# Reviewing a nanobody against an XRE-family helix-turn-helix domain

A tyrosine on one of the target's helices stood out in the starting model, surrounded by residues from the nanobody's CDR2. The target was an alphaproteobacterial DNA-binding transcriptional regulator with an XRE-family helix-turn-helix domain.

Target sequence: MPRQKTVPKDIIRERRTKLHIRACEGELFLPDAVKEMRNAIAMTQVDFAYHFGLTRKQVIELENGRANPTLETLVKVCRPFGFKVGFVFPGKPPGW

Starting nanobody sequence: EVQLVESGGGVVQPGGSLRLSCAASGFTGSVLGMYWYRQAAGIERELIASINSAGITRYVDSVKGRFTISRDNSENTMYLQMNSLRAEDTGLYYCAKLILIVDYDRPTTELRTYWGQGTLVTVSS

In silico complex, binder last:
């Protein structure tokens, strides 16, 4: 079951655009990031867990800020979006 | 372009077996899941089996223990082994793939479902 059927397409597109802007600006932060990513593809927590190879409990804990995830878990979540796990400066990096 | 082509449908007697195949080409994203649906005459299309990127399978109760979804290591072909077929299994069987498409030129992410054309399975004496 790939999507939440009740979410309008224009809202999903808006969520996708916002997600990508935040990712490009280095402002896509845990724990909120996981819920933003899931909502951008209009999946329930159960569907997201299934499709990303996680348990529902793992998804809930990631979204609530209670997870202590492995790097492997974070890569499972971000790789299908084309994202990578990395470090950012707070704010713009100087003259790189 | 993504193209899905089903094969392996046919006519079989009750208690018989069939193996359906779904070949994919033109892949350009992350496959999140692969599915088999069936549609009997006058009924909405029904999801009957799925397999995720980690190989975890799910089935509806009516086919559990009789049908097996699988895929090859390349993820280009998936299969549905159908055993102990019953008259109520008659219908048009579709494969589907859920793909997360990333467009790096317009950085955006789009979730798309791609469907095959369907292959007919008839279970009758």
């Amino acid at each position: 079951m790939p999507r939440q059927k009740t979410v309008p397409k224009d809202i999903i597109r808006e969520r996708r655009t916002k997600l990508h802007i935040r990712a490009c600006e280095g402002e896509l932060f845990l724990p909120d990031a996981v819920k933003e990513m899931r909502n951008a593809i209009a999946m329930t927590q159960v569907d997201f867990a299934y499709h990303f190879g996680l348990t529902r409990k793992q998804v809930i804990e990631l979204e609530n800020g209670r997870a202590n995830p492995t790097l492997e878990t974070l890569v499972k979540v971000c790789r299908p979006f084309g994202f990578k796990v990395g470090f950012v400066f707070p704010g713009k990096p100087p003259g790189w | 372009e993504v193209q899905l082509v089903e094969s392996g449908g046919g006519v079989v007697q009750p208690g018989g077996s069939l193996r359906l195949s779904c070949a994919a080409s033109g892949f350009t994203g992350s496959v999140l899941g692969m599915y088999w649906y069936r549609q009997a005459a006058g009924i909405e299309r029904e999801l009957i089996a799925s397999i995720n990127s980690a190989g975890i399978t799910r089935y509806v109760d009516s086919v559990k223990g009789r049908f097996t979804i699988s895929r090859d290591n390349s993820e280009n072909t998936m299969y549905l082994q159908m055993n102990s077929l019953r008259a109520e299994d008659t219908g048009l069987y579709y494969c589907a793939k859920l793909i997360l498409i990333v467009d790096y030129d317009r950085p955006t992410t789009e979730l798309r479902t791609y469907w095959g054309q369907g292959t007919l399975v008839t279970v009758s004496s």

All structures here were computed, and each verdict came from a prediction of the interface rather than a measured affinity. Positions are numbered sequentially along each chain, not by an antibody scheme.

## Round 1: L to M at position 32

According to the prediction, L to M at position 32 made the binder no better or worse at holding the target. Both CDR1 side chains lay against target H51, F52 and P80, suggesting that either nonpolar shape suited this patch. Binder L111 also reached target M43, but the starting design was kept.

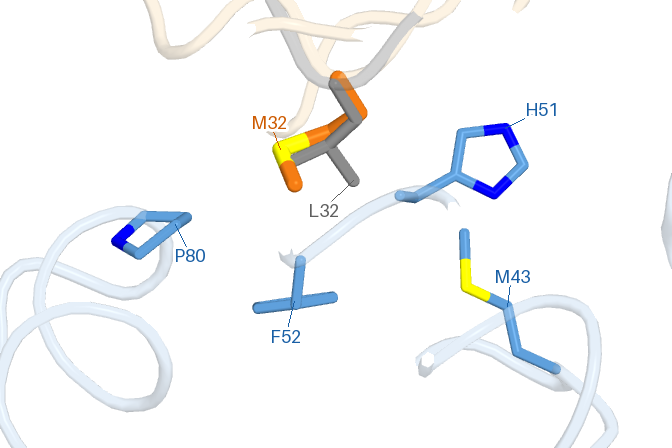
L to M at position 32, with the old side chain gray, the new one orange, and target M43, H51, F52 and P80 blue. Only one of the repeated predictions is pictured each time, with dashes for its possible hydrogen bonds; the text follows the consensus of the predictions, so the two can differ.

## Round 2: Y to M at position 35, L to V at 98, R to I at 112

With these three mutations, predicted binding was far poorer, and they were dropped. Binder Y35 had hydrogen-bonded to target H51, L98 had rested against target P2 and H51, and R112 had lacked a stable contact. The variant could not be placed reliably, so lost support around H51 was only a possible cause.

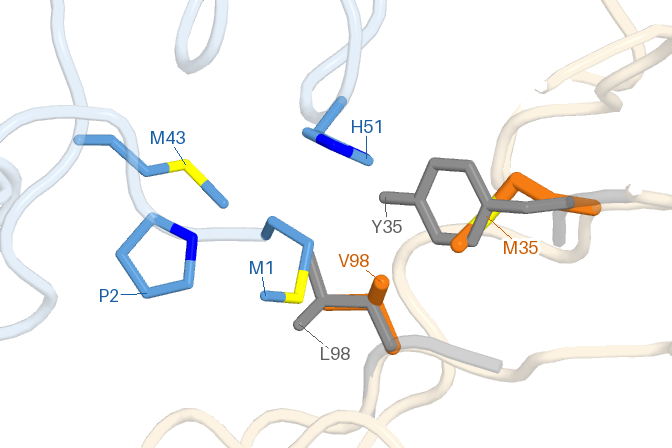
L to V at position 98 and Y to M at 35, with target M1, P2, M43 and H51.

## Round 3: V to T at position 31, T to N at 108, E to D at 110

Introduced into the starting design, these mutations produced a predicted gain in binding and were carried forward. Binder E110 had only grazed target R16, whereas D110 formed a salt bridge with it, perhaps because the shorter side chain placed its charge better. Binder T31 and N108 made no lasting contact, and P107 gained packing against target T17 while losing a backbone hydrogen bond to H20. No mutation could be credited alone.

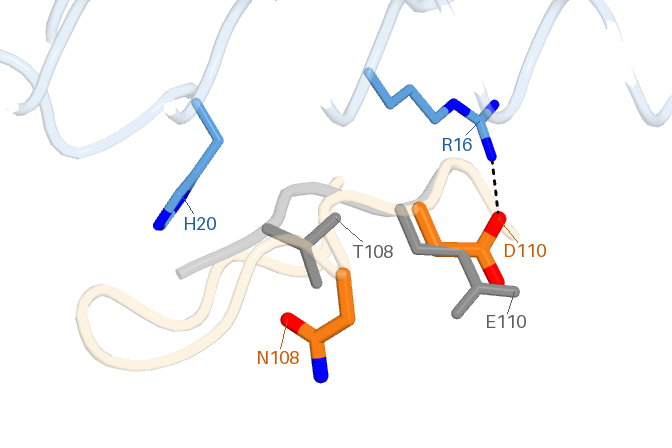
E to D at position 110 and T to N at 108, with target R16 and H20.

## Round 4: R to Y at position 58, D to M at 110, L to K at 111

In the prediction, this combination held the target far worse than the best design so far and was discarded. Binder R58 had lain against target Y50, D110 had paired with target R16, and L111 had covered target I41. No dependable pose emerged, though removing the acid and putting a positive charge beside nonpolar I41 were both plausible liabilities.

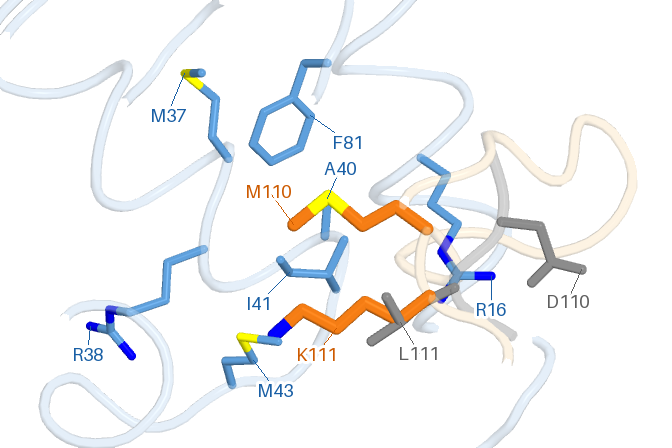
L to K at position 111 and D to M at 110, laid onto the earlier design's pose, with target residues including R16, I41 and M43.

## Round 5: T to Y at position 109

With T to Y at position 109, binding was expected to be better, and the variant became the best design so far. The threonine had only brushed target R16. The tyrosine packed against target R16, L19, H20, F81 and F83, hydrogen-bonded to H20, and made a backbone hydrogen bond to R16. Its ring probably filled space that threonine left empty, while its hydroxyl suited the partly polar surroundings.

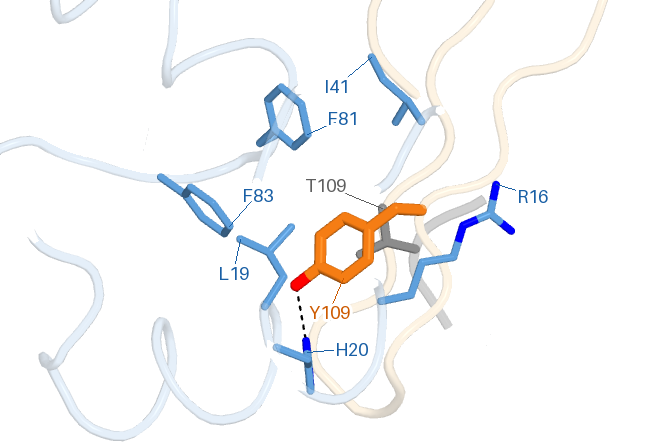
T to Y at position 109, with target R16, L19, H20, I41, F81 and F83.

## Round 6: I to T at position 56, Y to T at 109, D to E at 110

Added to the best design so far, these mutations produced a loss in predicted binding and were not kept. Binder T56 preserved the contacts with target Y50. However, T109 retained only the backbone hydrogen bond to target R16, and E110 lost the salt bridge. The two CDR3 reversions therefore seemed the likelier cause.

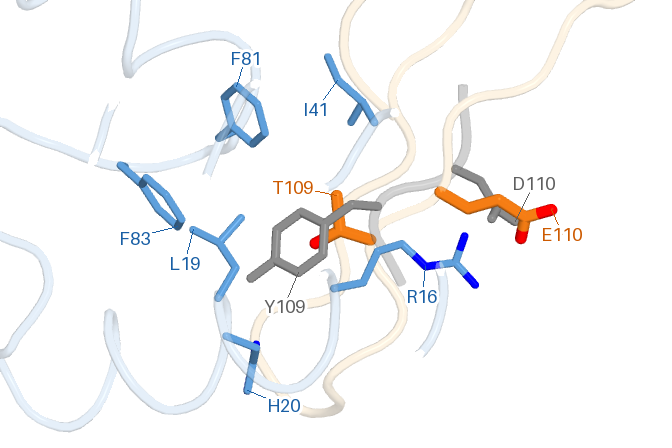
Y to T at position 109 and D to E at 110, with target residues including R16, H20, F81 and F83.

## Round 7: N to Y at position 52

As modelled, N to Y at position 52 made the binder worse at holding the target, so asparagine stayed. The new ring lay against target Y50 and H51 but lacked asparagine's hydrogen bonds to Y50. Binder S50 and I56 also lost their hold on that residue, suggesting that the added bulk disturbed the fit of CDR2.

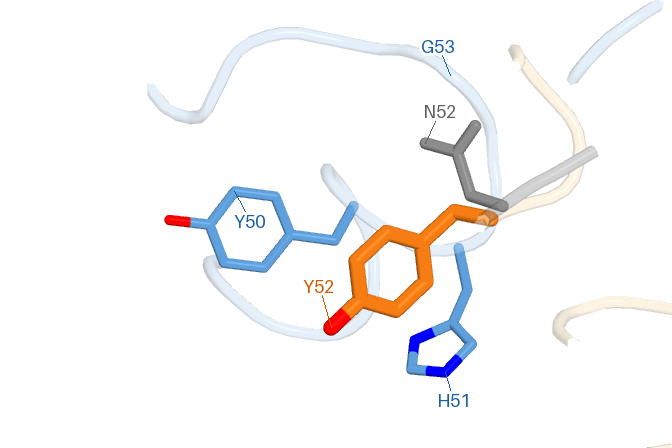
N to Y at position 52, with target Y50, H51 and G53.

## Round 8: S to Y at position 50, S to R at 53, T to D at 113

With these mutations, binding was predicted to be poorer, and they were set aside. At binder position 50, packing replaced serine's hydrogen bond to target Y50. Binder R53 reached target P80 and D113 gained a salt bridge with target R3, but I56 and L98 lost packing against target Y50 and P2, respectively. Crowding in CDR2 may have outweighed the additions.

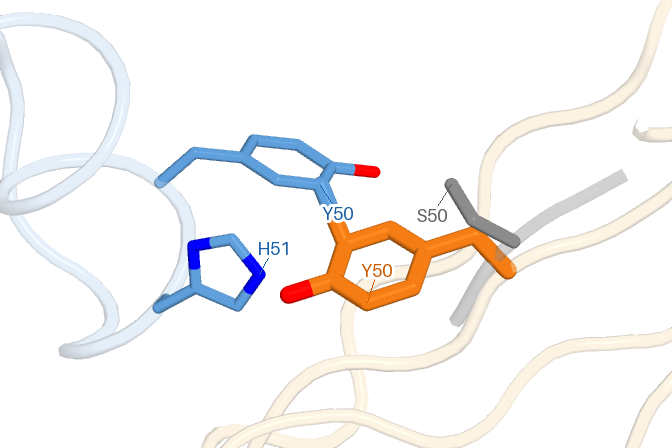
S to Y at binder position 50, with target Y50 and H51.

## Round 9: P to L at position 107

Placed in the best design so far, P to L at position 107 produced no net change in predicted binding. Leucine sat against target T17 and H20 just as proline had. Nearby CDR3 residues gained contacts with target R13, R16 and H20 without evident benefit, and proline remained.

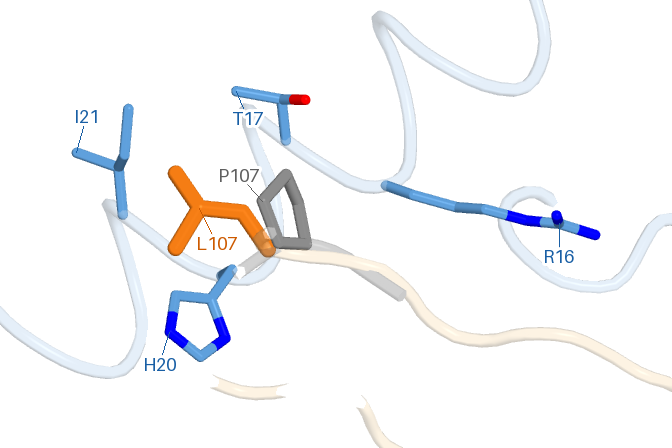
P to L at position 107, with target R16, T17, H20 and I21.

## Round 10: S to T at position 30, L to M at 100, D to Y at 105

The prediction found the binder no better or worse with these mutations, and none was adopted. Binder T30 stayed against target P80 but lost serine's hydrogen bond to its backbone. Binder M100 added target I41 to the existing P80 and F81 contacts, while Y105 found no steady partner. Small gains and losses may have cancelled.

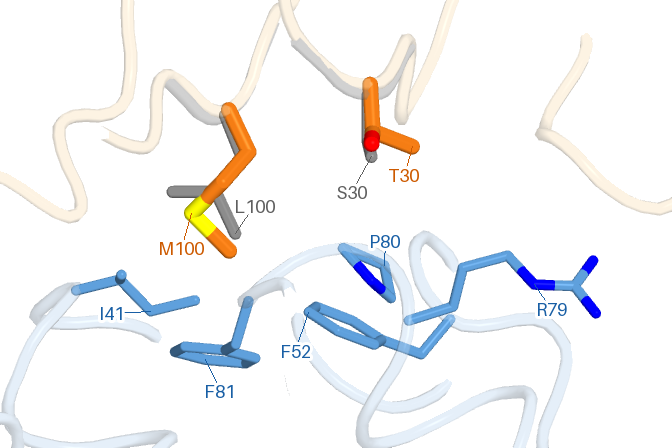
L to M at position 100 and S to T at 30, with target I41, F52, R79, P80 and F81.

## Round 11: S to N at position 53, L to F at 100, Y to T at 104

Once these mutations were made, expected binding was far poorer, and they were rejected. Binder position 53 still only skimmed target H51, and F100 reached target I41 as well as P80 and F81. Binder T104 lost the backbone hydrogen bond to target H20. A rigid ring at 100 or an altered loop around 104 might have been responsible, but the contacts did not explain so large a drop.

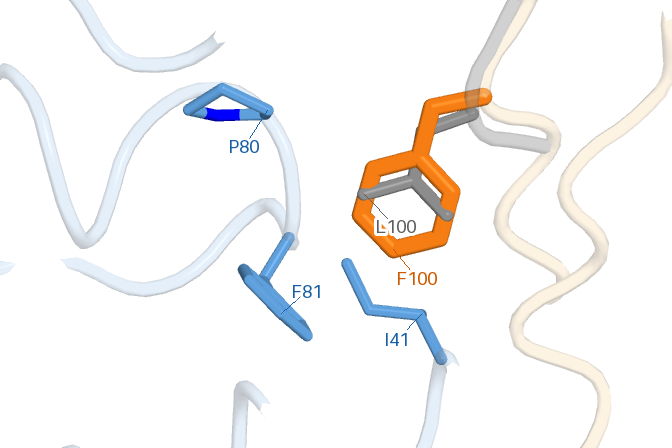
L to F at position 100, with target I41, P80 and F81.

## Round 12: R to T at position 106

Introduced into the best design so far, R to T at position 106 left computed binding about the same, and arginine was retained. Both residues made only glancing contact with target H20. The salt bridge from binder D110 to target R16 disappeared, suggesting that it was dispensable in this setting.

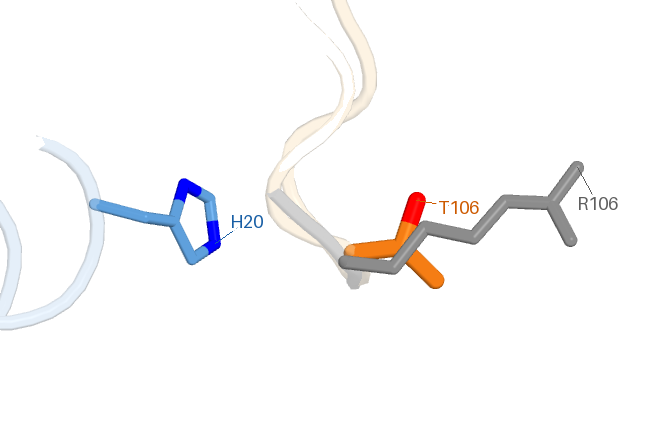
R to T at position 106, with target H20.

## Round 13: I to F at position 51

According to the prediction, I to F at position 51 neither helped nor hurt binding, so isoleucine stayed. Both residues scarcely met target Y50. Binder N52 and I56 lost some contacts with that tyrosine, so apparently not every CDR2 interaction was essential.

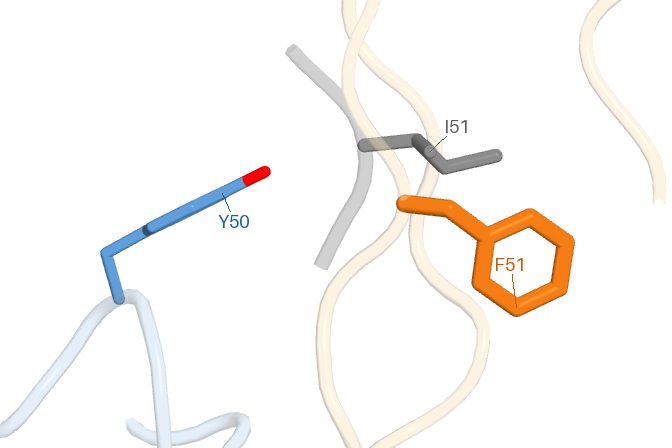
I to F at position 51, with target Y50.

## Round 14: T to V at position 31, I to V at 99, P to F at 107

With these mutations, binding was predicted to be better, giving a new best design so far. Binder F107 kept the contacts with target T17 and H20, extended to I21, and made a backbone hydrogen bond to R13. Binder Y104 gained packing against target H20 and C24, and N108 hydrogen-bonded to target R16. The ring may have covered helix surface that leucine had missed in round 9. Positions 31 and 99 had no stable target contact before or after, but indirect contributions remained possible.

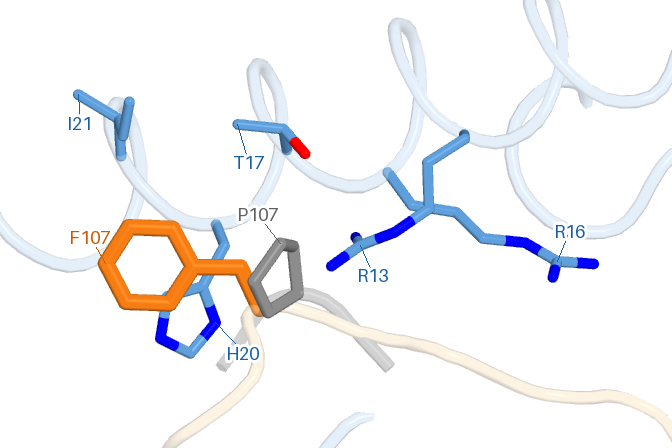
P to F at position 107, with target R13, R16, T17, H20 and I21.

## Round 15: R to E at position 106, F to L at 107, L to Y at 111

Together, these mutations produced a large loss in predicted binding and were discarded. Binder E106 and L107 lost the backbone hydrogen bonds to target R13, and L107 packed only against H20. Binder Y111 gained a hydrogen bond to target Q4 but lost M43, while Y104 lost contacts with target H20 and C24. CDR3 appeared to have loosened, though no single cause was isolated.

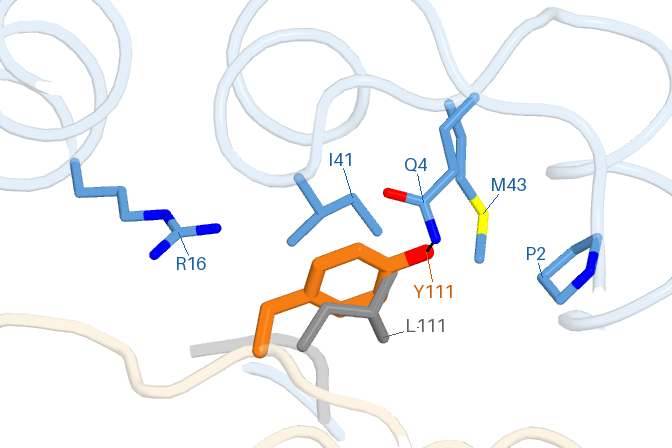
L to Y at position 111, with target P2, Q4, R16, I41 and M43.

## Round 16: N to Q at position 52

In the model, N to Q at position 52 made the binder worse at holding the target, and it was not kept. Glutamine still lay against target Y50 but missed the hydrogen bond to its backbone. The extra methylene probably carried the amide out of position.

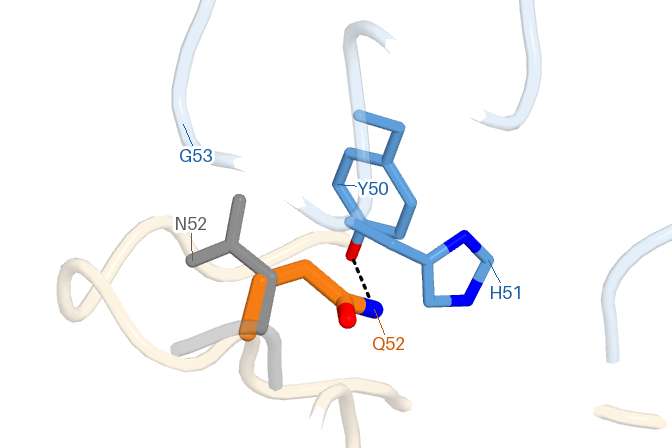
N to Q at position 52, with target Y50, H51 and G53.

## Round 17: L to H at position 32

With L to H at position 32, binding was expected to be far poorer, so leucine remained. Histidine still touched target H51, F52 and P80 and added a hydrogen bond to the H51 backbone, while binder S53 lost its own bond there. Since methionine had been tolerated, the likely cost was burying a polar ring in a largely nonpolar patch.

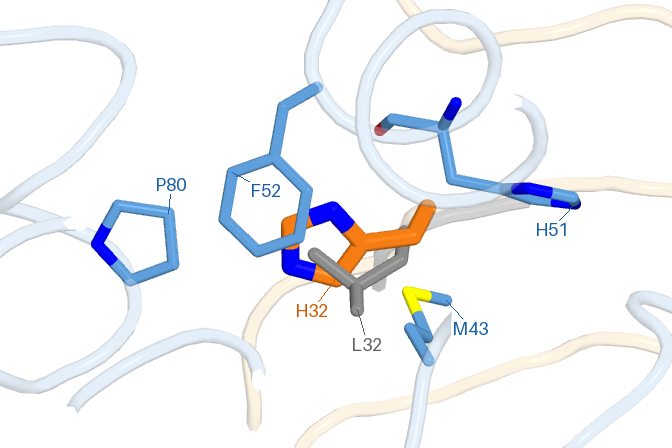
L to H at position 32, with target M43, H51, F52 and P80.

## The resulting design

The best design overall came from round 14. Its predicted binding was far better than the starting design's, with moderate confidence in the modelled interface. It carried I to V at position 99, P to F at 107, T to N at 108, T to Y at 109 and E to D at 110, all in CDR3. Position 31 had returned to valine.

Final sequence: EVQLVESGGGVVQPGGSLRLSCAASGFTGSVLGMYWYRQAAGIERELIASINSAGITRYVDSVKGRFTISRDNSENTMYLQMNSLRAEDTGLYYCAKLVLIVDYDRFNYDLRTYWGQGTLVTVSS

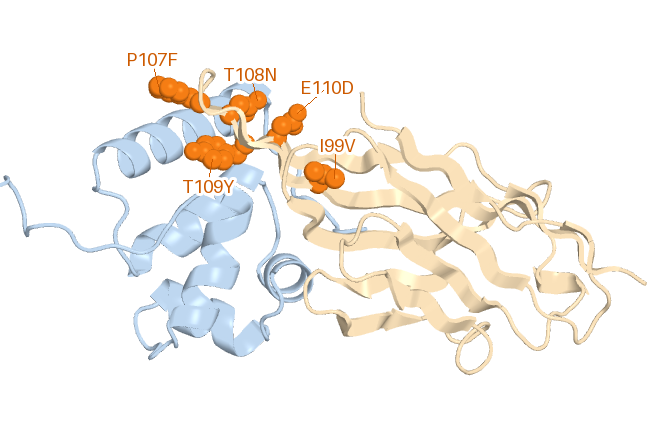
The final complex, with the target pale blue, the binder pale orange, and side chains that differ from the start as orange spheres.

## What this target wants from a binder

The predictions favored aromatic CDR3 side chains along the target helix bearing R16 and H20. Tyrosine at binder position 109 had the clearest support, whereas F107 and D110 appeared only in jointly improved variants, and the D110 salt bridge was not among the final contacts. Around target Y50, the predictions preferred compact hydrogen-bonding residues: asparagine at binder position 52 and, less certainly, serine at 50.

They also favored an aliphatic residue or methionine at binder position 32, facing target H51, F52 and P80. Binder Y35, L98, L100, Y104 and L111 supported much of the remaining interface, although none was varied alone. The changes to avoid, by these predictions, were a larger side chain at 52, a polar ring at 32, and shrinking the aromatic residue at 109 or, more tentatively, at 107.